A tryptophan on one strand of the target, a bacterial cupin domain-containing protein, lay against both CDR2 and CDR3 of the starting nanobody. Around it, the site took in neighbouring strands and several loops.

Target sequence: MTLPEHPTFTGRVSARALRVADGDSRLVAYEVTFAAEARTHWHTHPHGQLLLVTAGVARVQLEGAPVAELGPGDSLWIPPAARHWHGAAPAGPMTHIAMQEAAADGATVTWSEPVSDTTYHHDERSTPSKGSP

Starting nanobody: QVQLQESGGGLVQAGGSLRLSCAASGTISSNYLEGWYRQAPGKEREFVATINSGGYTSYADSVKGRFTISRDNAKNTVYLQMNSLKPEDTAVYYCAVYLFPPYDFFNYKEYWGQGTQVTVSS

Co-folded model of the target and the binder:
């Protein structure tokens, strides 16, 4: 019997909570590690999401934009309500910190459909021009 | 603590239609992903259609244009209208809901129905 994958991720992913919201702060932060080619489903955040890559290379896409790649030390702001996904590039695992503000009702994320292999591998302009060594 | 019951499966000729229903009992939180998954003999379970708490609907490529998911919030019931059925749509269809706790981005609770058989003959 194979272990089930997390239902809103493709591939193997692990996460460690860095911050769980409490009564006075809605900050939610997770350190998330993706195996090569593992990724989230498409999703939105009601108040946006800040990603900070700490190891490996991330692939990220906002709906309607090309897939982009981020390396260690790169960050990306994803605006509120923007449909997007993120995960590890093919070469190896990736770790990022994901930070978002929970809405008043506690919602941090609204999940949607899987990211197909075709979408994941579509690569027109994946090299970032700034932030590279 | 959420129980799901599918209905509406059966045997149908190719080109025909079926409407699946999934009635939920128990508490469904305000943040969910609900939908239909199917498993044909000898194959892995696959995504068919989903609807989330924001009302966004999604479909597998193989069913786009033929299947429509909808939800009646007052009845706590999700539907799958399946038109132009093909023999390759033959499978057990499962309703599932994923509930996402507040103040959390990673954890979830999942609930599955027992499945309903759809058989499309040529």
């Amino acid at each position: 019997m194979t272990l089930p994958e997390h239902p809103t991720f493709t591939g193997r992913v692990s996460a460690r909570a860095l911050r769980v919201a409490d009564g006075d702060s809605r900050l939610v932060a997770y350190e998330v590690t993706f195996a090569a080619e593992a990724r989230t489903h498409w999703h939105t955040h009601p108040h946006g999401q800040l990603l900070l890559v700490t190891a490996g290379v991330a692939r990220v896409q906002l709906e309607g934009a090309p897939v982009a790649e981020l390396g260690p030390g790169d960050s990306l702001w994803i605006p509120p309500a923007a449909r997007h996904w993120h995960g590890a590039a093919p070469a190896g695992p990736m770790t990022h910190i994901a930070m978002q503000e929970a809405a008043a009702d506690g919602a941090t994320v609204t999940w949607s459909e899987p990211v197909s292999d075709t979408t994941y591998h579509h690569d027109e302009r994946s090299t970032p021009s700034k932030g590279s060594p | 603590q959420v129980q799901l019951q599918e209905s509406g499966g059966g045997l149908v000729q190719a080109g025909g239609s079926l409407r699946l229903s999934c009635a939920a009992s128990g508490t469904i939180s305000s943040n969910y992903l609900e939908g239909w998954y199917r498993q044909a003999p000898g194959k892995e379970r696959e995504f068919v259609a989903t609807i989330n708490s924001g009302g966004y609907t999604s479909y597998a490529d193989s069913v786009k244009g033929r299947f429509t998911i909808s939800r009646d919030n007052a009845k706590n019931t999700v539907y799958l209208q399946m038109n132009s059925l093909k023999p390759e749509d033959t499978a057990v269809y499962y309703c599932a809901v994923y509930l996402f706790p507040p103040y959390d981005f990673f954890n979830y609770k999942e609930y599955w129905g027992q499945g309903t058989q759809v058989t499309v003959s040529s």

All structures and effects on binding here came from computational prediction, not from measurement. Numbering runs sequentially along each chain rather than by an antibody scheme. Every mutation was made in the binder and compared with the current lead, initially the starting design.

## Variant 1

Tyr103→Thr/Asp104→Val changed adjacent CDR3 residues. Tyr103 had packed on target Ala21, Ala102 and Gly106, sharing a backbone hydrogen bond with the last, while Asp104 had hydrogen-bonded to target Tyr30 and Thr108. The pair severely compromised predicted affinity. No reliable pose emerged, so losing the ring, the polar side chain or both could have been responsible.

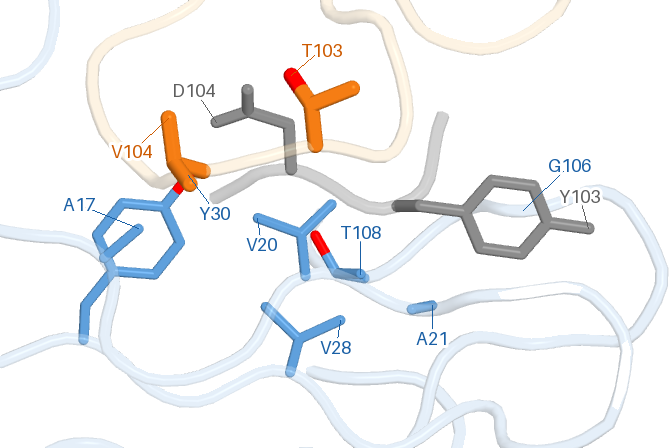
Tyr103→Thr/Asp104→Val laid onto the earlier pose near target Ala21, Tyr30, Gly106 and Thr108, with old side chains gray, new ones orange and target residues blue. Dashes in these pictures mark polar contacts in a single prediction; only those that persist from model to model count as bonds in the text.

## Variant 2

Asn52→Ser/Tyr108→Ala shortened two side chains. Asn52 in CDR2 had touched target Thr110 and hydrogen-bonded to the Trp111 backbone; Tyr108 in CDR3 had covered target His6 and Pro7. The current lead was predicted to remain by far the better binder. The variant could not be placed with confidence, perhaps because two separate footholds were weakened together.

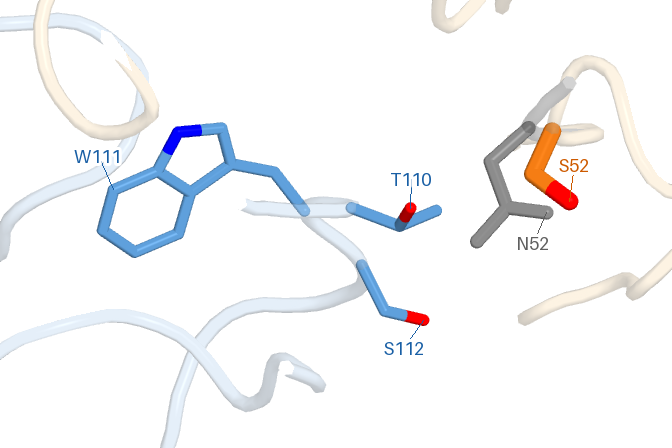
Asn52→Ser laid onto the earlier pose beside target Thr110, Trp111 and Ser112.

## Variant 3

Asn31→Asp replaced a CDR1 amide that had hydrogen-bonded to the backbone of target Val109. Predicted binding went down sharply. Asp31 only grazed target Ala107, Val109 and Thr110, and binder Ser58 lost its bond to target Ser112. A carboxylate cannot donate a hydrogen bond as an amide can, which probably mattered here.

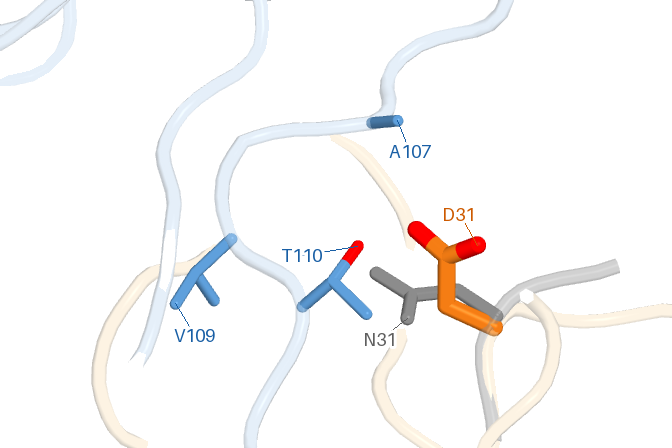
Asn31→Asp beside target Ala107, Val109 and Thr110.

## Variant 4

Pro102→Leu/Phe106→Leu altered CDR3. Pro102 had rested on target Gly106, while Phe106 had packed on target His6, Phe9, Ala15 and Tyr30, with a backbone hydrogen bond to His6. The modelled complex seemed much more loosely bound. With no dependable pose, a less constrained loop and a missing aromatic ring were both plausible causes.

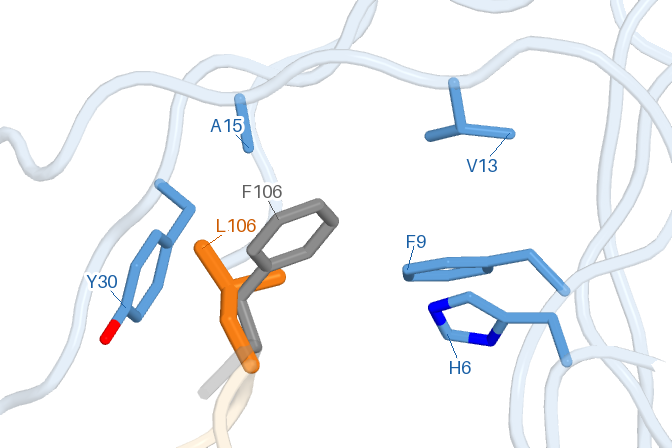
Phe106→Leu among target His6, Phe9, Val13, Ala15 and Tyr30.

## Variant 5

Tyr108→Leu exchanged the CDR3 ring lying on target His6 and Pro7 for a branched aliphatic group. The mutation compromised predicted affinity. Leu108 kept both partners, and binder Leu33 gained contact with target Ser112. A flat aromatic face probably suited the histidine and proline rings better than leucine did.

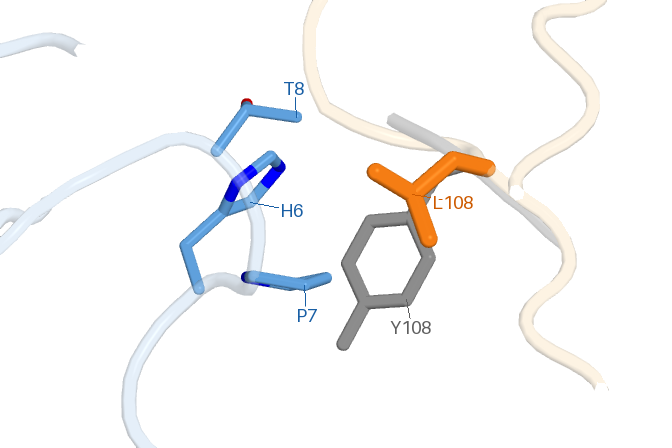
Tyr108→Leu beside target His6, Pro7 and Thr8.

## Variant 6

Asp104→Ser removed a charge from CDR3, where the aspartate had hydrogen-bonded to target Tyr30 and, through the backbone, Thr108. The variant was predicted to outperform the current lead, and replaced it. Ser104 kept both bonds, and binder Leu33 picked up target Ser112, as it had in the weaker previous variant. A small neutral hydroxyl may have offered similar bonding without the cost of shielding a charge from water.

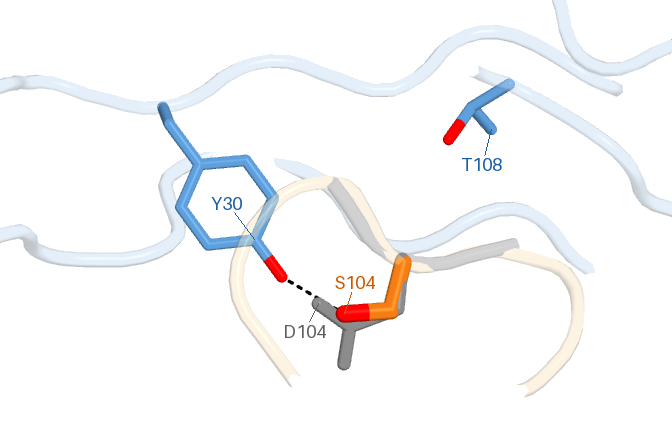
Asp104→Ser beside target Tyr30 and Thr108.

## Variant 7

Pro102→Leu, this time alone, replaced the CDR3 proline resting on target Gly106. Computed binding went down. Leu102 still reached that glycine, but binder Leu33 lost contact with target Trp111. Proline restricts the backbone, so its value may have lain in holding the loop's shape.

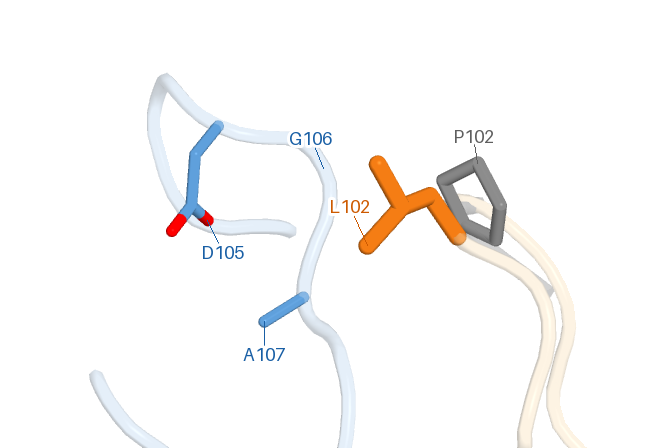
Pro102→Leu beside target Asp105, Gly106 and Ala107.

## Variant 8

Ser58→Ala removed a CDR2 hydroxyl. The serine had hydrogen-bonded to target Ser112 and Glu113 and packed on the latter. The modelled complex seemed more tightly bound, and the variant became the current lead. Ala58 kept only the packing on Glu113. The contacts did not explain the gain, though bonds that merely replace those made with water can be worth little.

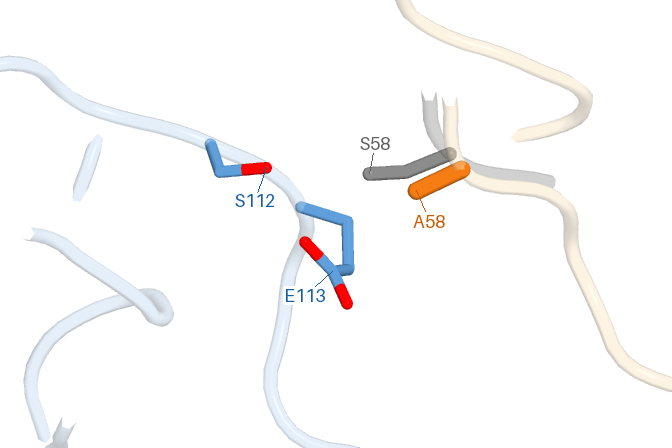
Ser58→Ala beside target Ser112 and Glu113.

## Variant 9

Asn31→Leu/Phe105→Trp changed CDR1 and CDR3. Asn31 had bonded to the target Val109 backbone, and Phe105 had nestled among target Phe9, Tyr30, His45, Val109 and Trp111. The pair greatly reduced predicted affinity. Leu31 packed on target Ala107 without the bond. Trp105 left target Phe9 and reached Val32, His86 and Ala98. The lost bond, a crowded pocket or both may have outweighed that wider reach.

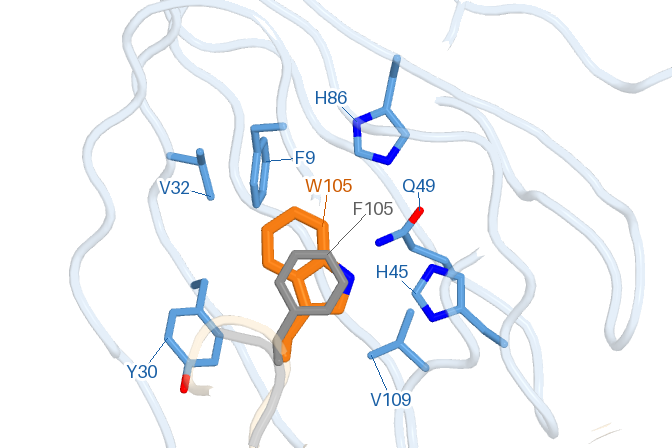
Phe105→Trp among target Phe9, Tyr30, Val32, His45, His86 and Val109.

## Variant 10

Leu33→Val/Phe105→Met replaced the CDR1 leucine on target Trp111 and Ser112, along with the same CDR3 ring. The current lead was expected to stay well ahead. Val33 touched only target Trp111. Met105 packed on target Tyr30, Gln100 and Val109 and made a backbone hydrogen bond to Trp111, but lost Phe9 and His45. Binder Phe106 also lost its bond to target His6 and its contact with Val32, suggesting that CDR3 had shifted, though neither mutation was tested alone.

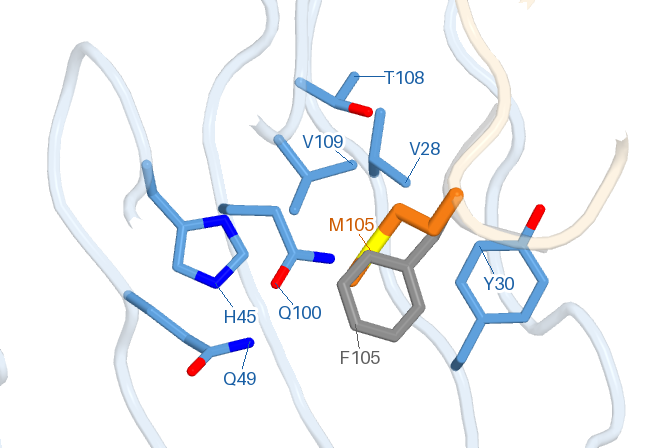
Phe105→Met among target Tyr30, His45, Gln100 and Val109.

## Variant 11

Gly54→Asn/Phe106→Trp enlarged two residues. Gly54 in CDR2 had made no consistent contact. Phe106 in CDR3 had by then packed on target Phe9, Val13, Ala15, Tyr30 and Val32, with a backbone bond to His6. Predicted binding went up, and both mutations entered the current lead. Asn54 reached target Thr110. Trp106 kept the backbone bond and added packing on target His6 and Ser14 while giving up Val32. The indole may have covered this largely hydrophobic patch better, but the gain could have come from either mutation.

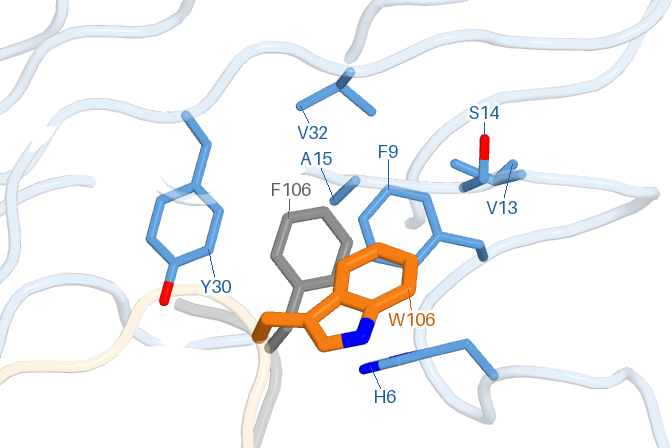
Phe106→Trp among target His6, Phe9, Val13, Ser14, Ala15 and Tyr30.

## Variant 12

Tyr98→Phe took the hydroxyl off a CDR3 ring that had packed on target Pro7. The modelled complex seemed about as tightly bound, and the current lead kept its tyrosine. Phe98 made the same contact, suggesting that the hydroxyl contributed little.

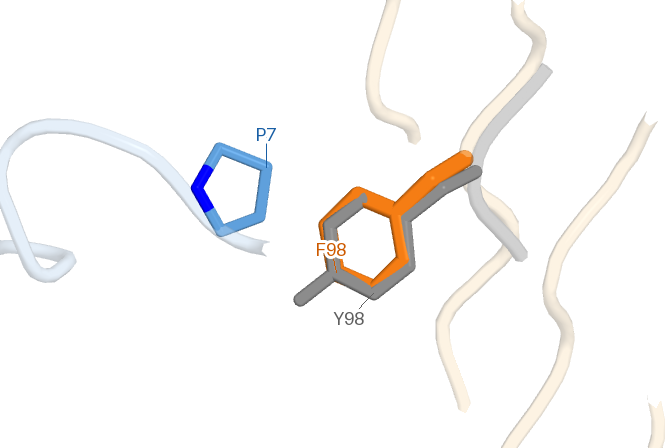
Tyr98→Phe against target Pro7.

## Variant 13

Asn31→Gly deleted the CDR1 side chain that had bonded to the target Val109 backbone. The mutation lowered predicted affinity. Gly31 made no lasting contact. Together with the aspartate result, this pointed to the amide's hydrogen bond as the useful feature.

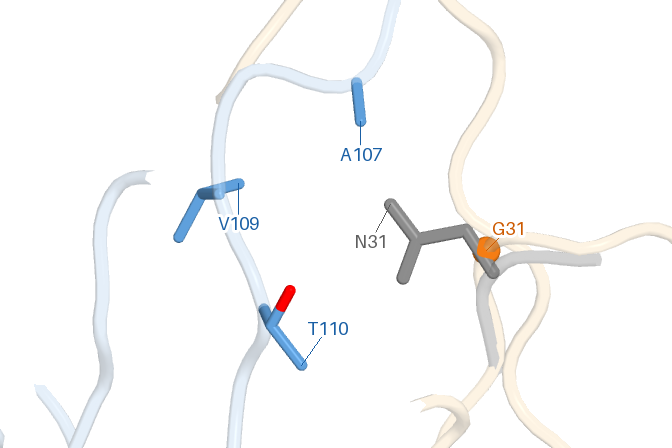
Asn31→Gly beside target Ala107, Val109 and Thr110.

## Variant 14

Asn52→Val/Phe105→Thr introduced two β-branched residues. Asn52 had touched target Thr110 and bonded to the Trp111 backbone; Phe105 had packed on target Phe9, Tyr30, Val32 and Val109. The current lead was predicted to bind far better. Val52 touched only target Ser112, while Thr105 bonded to target Gln100 and packed on it, Thr108 and Val109. Binder Tyr103 gained a backbone bond to target Ala21 but left Ala102, and binder Tyr56 lost its bond to target Arg83. The new polar contacts apparently could not offset the combined losses.

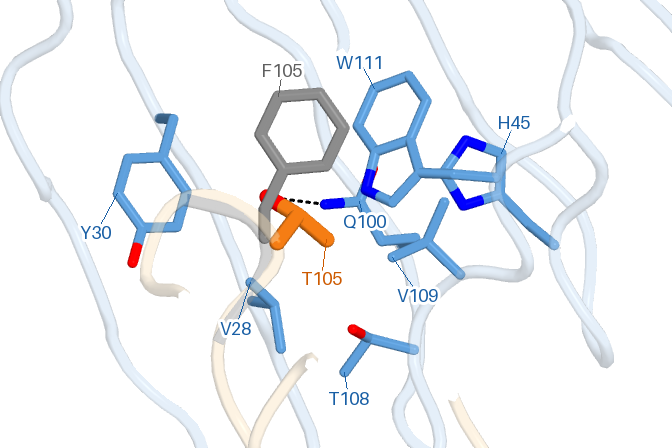
Phe105→Thr among target Tyr30, Gln100, Thr108, Val109 and Trp111.

## Variant 15

Leu33→Ile/Ala58→Ser reshaped the CDR1 residue on target Trp111 and Ser112 and restored serine where the CDR2 alanine had touched target Glu113. Computed binding fell steeply. Ile33 kept only Trp111, and Ser58 packed on Glu113 without recovering its hydrogen bonds. Binder Phe47, Asn52 and Phe105 lost contact with target Glu113, Thr110 and Phe9, respectively. Serine had already fared worse than alanine, but branching near the backbone at position 33 may also have disturbed the fit.

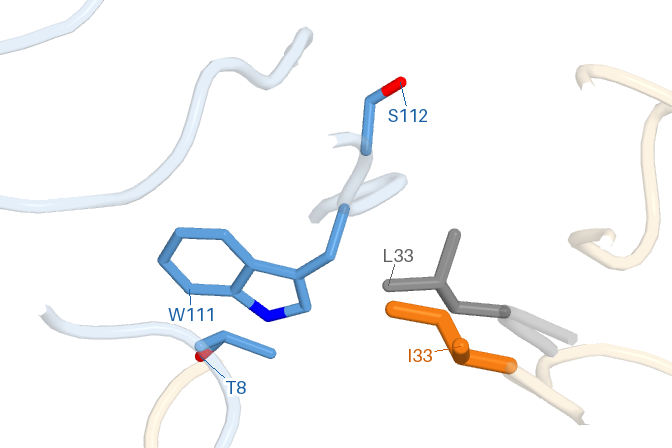
Leu33→Ile beside target Thr8, Trp111 and Ser112.

## Variant 16

Asn31→Val/Thr50→Tyr replaced the amide bonded to target Val109 and a CDR2 threonine that had only brushed target Ser112 and Glu113. The modelled complex seemed far more loosely bound. Val31 packed on target Ala107, and Tyr50 on target Ser112, Glu113 and Pro114. The missing hydrogen bond was again a likely contributor, while the tyrosine's own effect remained unresolved.

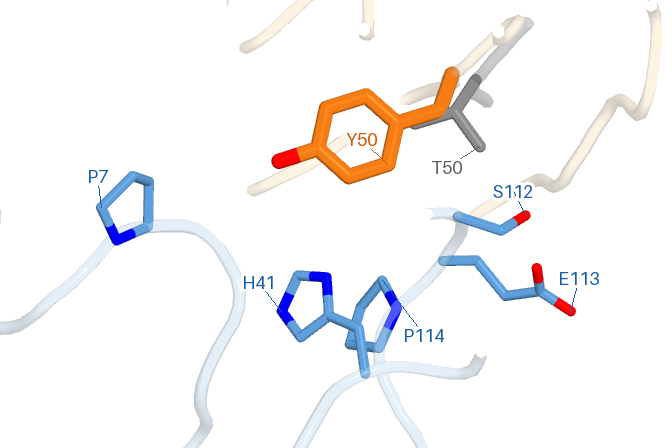
Thr50→Tyr near target Ser112, Glu113 and Pro114.

## What the predictions favored

Variant 11 was the best overall, carrying Gly54→Asn/Ser58→Ala/Asp104→Ser/Phe106→Trp. It was predicted to bind far better than the starting nanobody, with a confidently modelled interface.

Final nanobody: QVQLQESGGGLVQAGGSLRLSCAASGTISSNYLEGWYRQAPGKEREFVATINSNGYTAYADSVKGRFTISRDNAKNTVYLQMNSLKPEDTAVYYCAVYLFPPYSFWNYKEYWGQGTQVTVSS

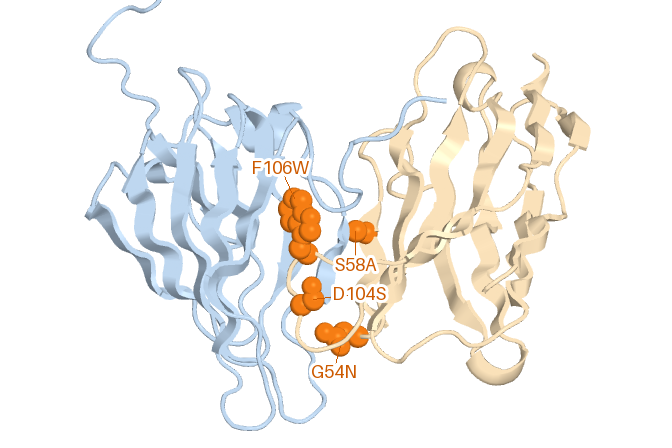
The final complex, with the target pale blue, the binder pale orange and side chains differing from the start as orange spheres.

The predictions favored an aromatic CDR3. Binder Phe105 sat against target Phe9, Tyr30, Val32 and Val109, with binder Trp106 on the adjoining patch around target His6, Val13 and Ala15. Every replacement of Phe105 fared badly, although always alongside another mutation. Over target Pro7, tyrosine beat leucine at binder position 108, and either tyrosine or phenylalanine served at 98. Binder Pro102 and Tyr103 covered the loop around target Gly106, where proline was preferred to leucine.

Along target Val109 to Trp111, the favored designs kept binder Asn31 and Asn52 bonded to the backbone, with the clearest evidence for Asn31. Binder Asn54 touched target Thr110, and binder Leu33 spanned target Trp111 and Ser112. Small neutral residues were favored at binder positions 58 and 104, even though Ser104's bond to target Tyr30 was absent from the final model. Binder Phe47, Tyr56 and Phe100 also made contacts but went untested.

The predictions argued against aspartate at binder positions 31 and 104, against giving up the amide at 31, and against trading CDR3 rings for smaller aliphatic groups. Paired mutations also cast doubt on β-branched residues at 33, and extra contacts alone were no guarantee of better predicted binding.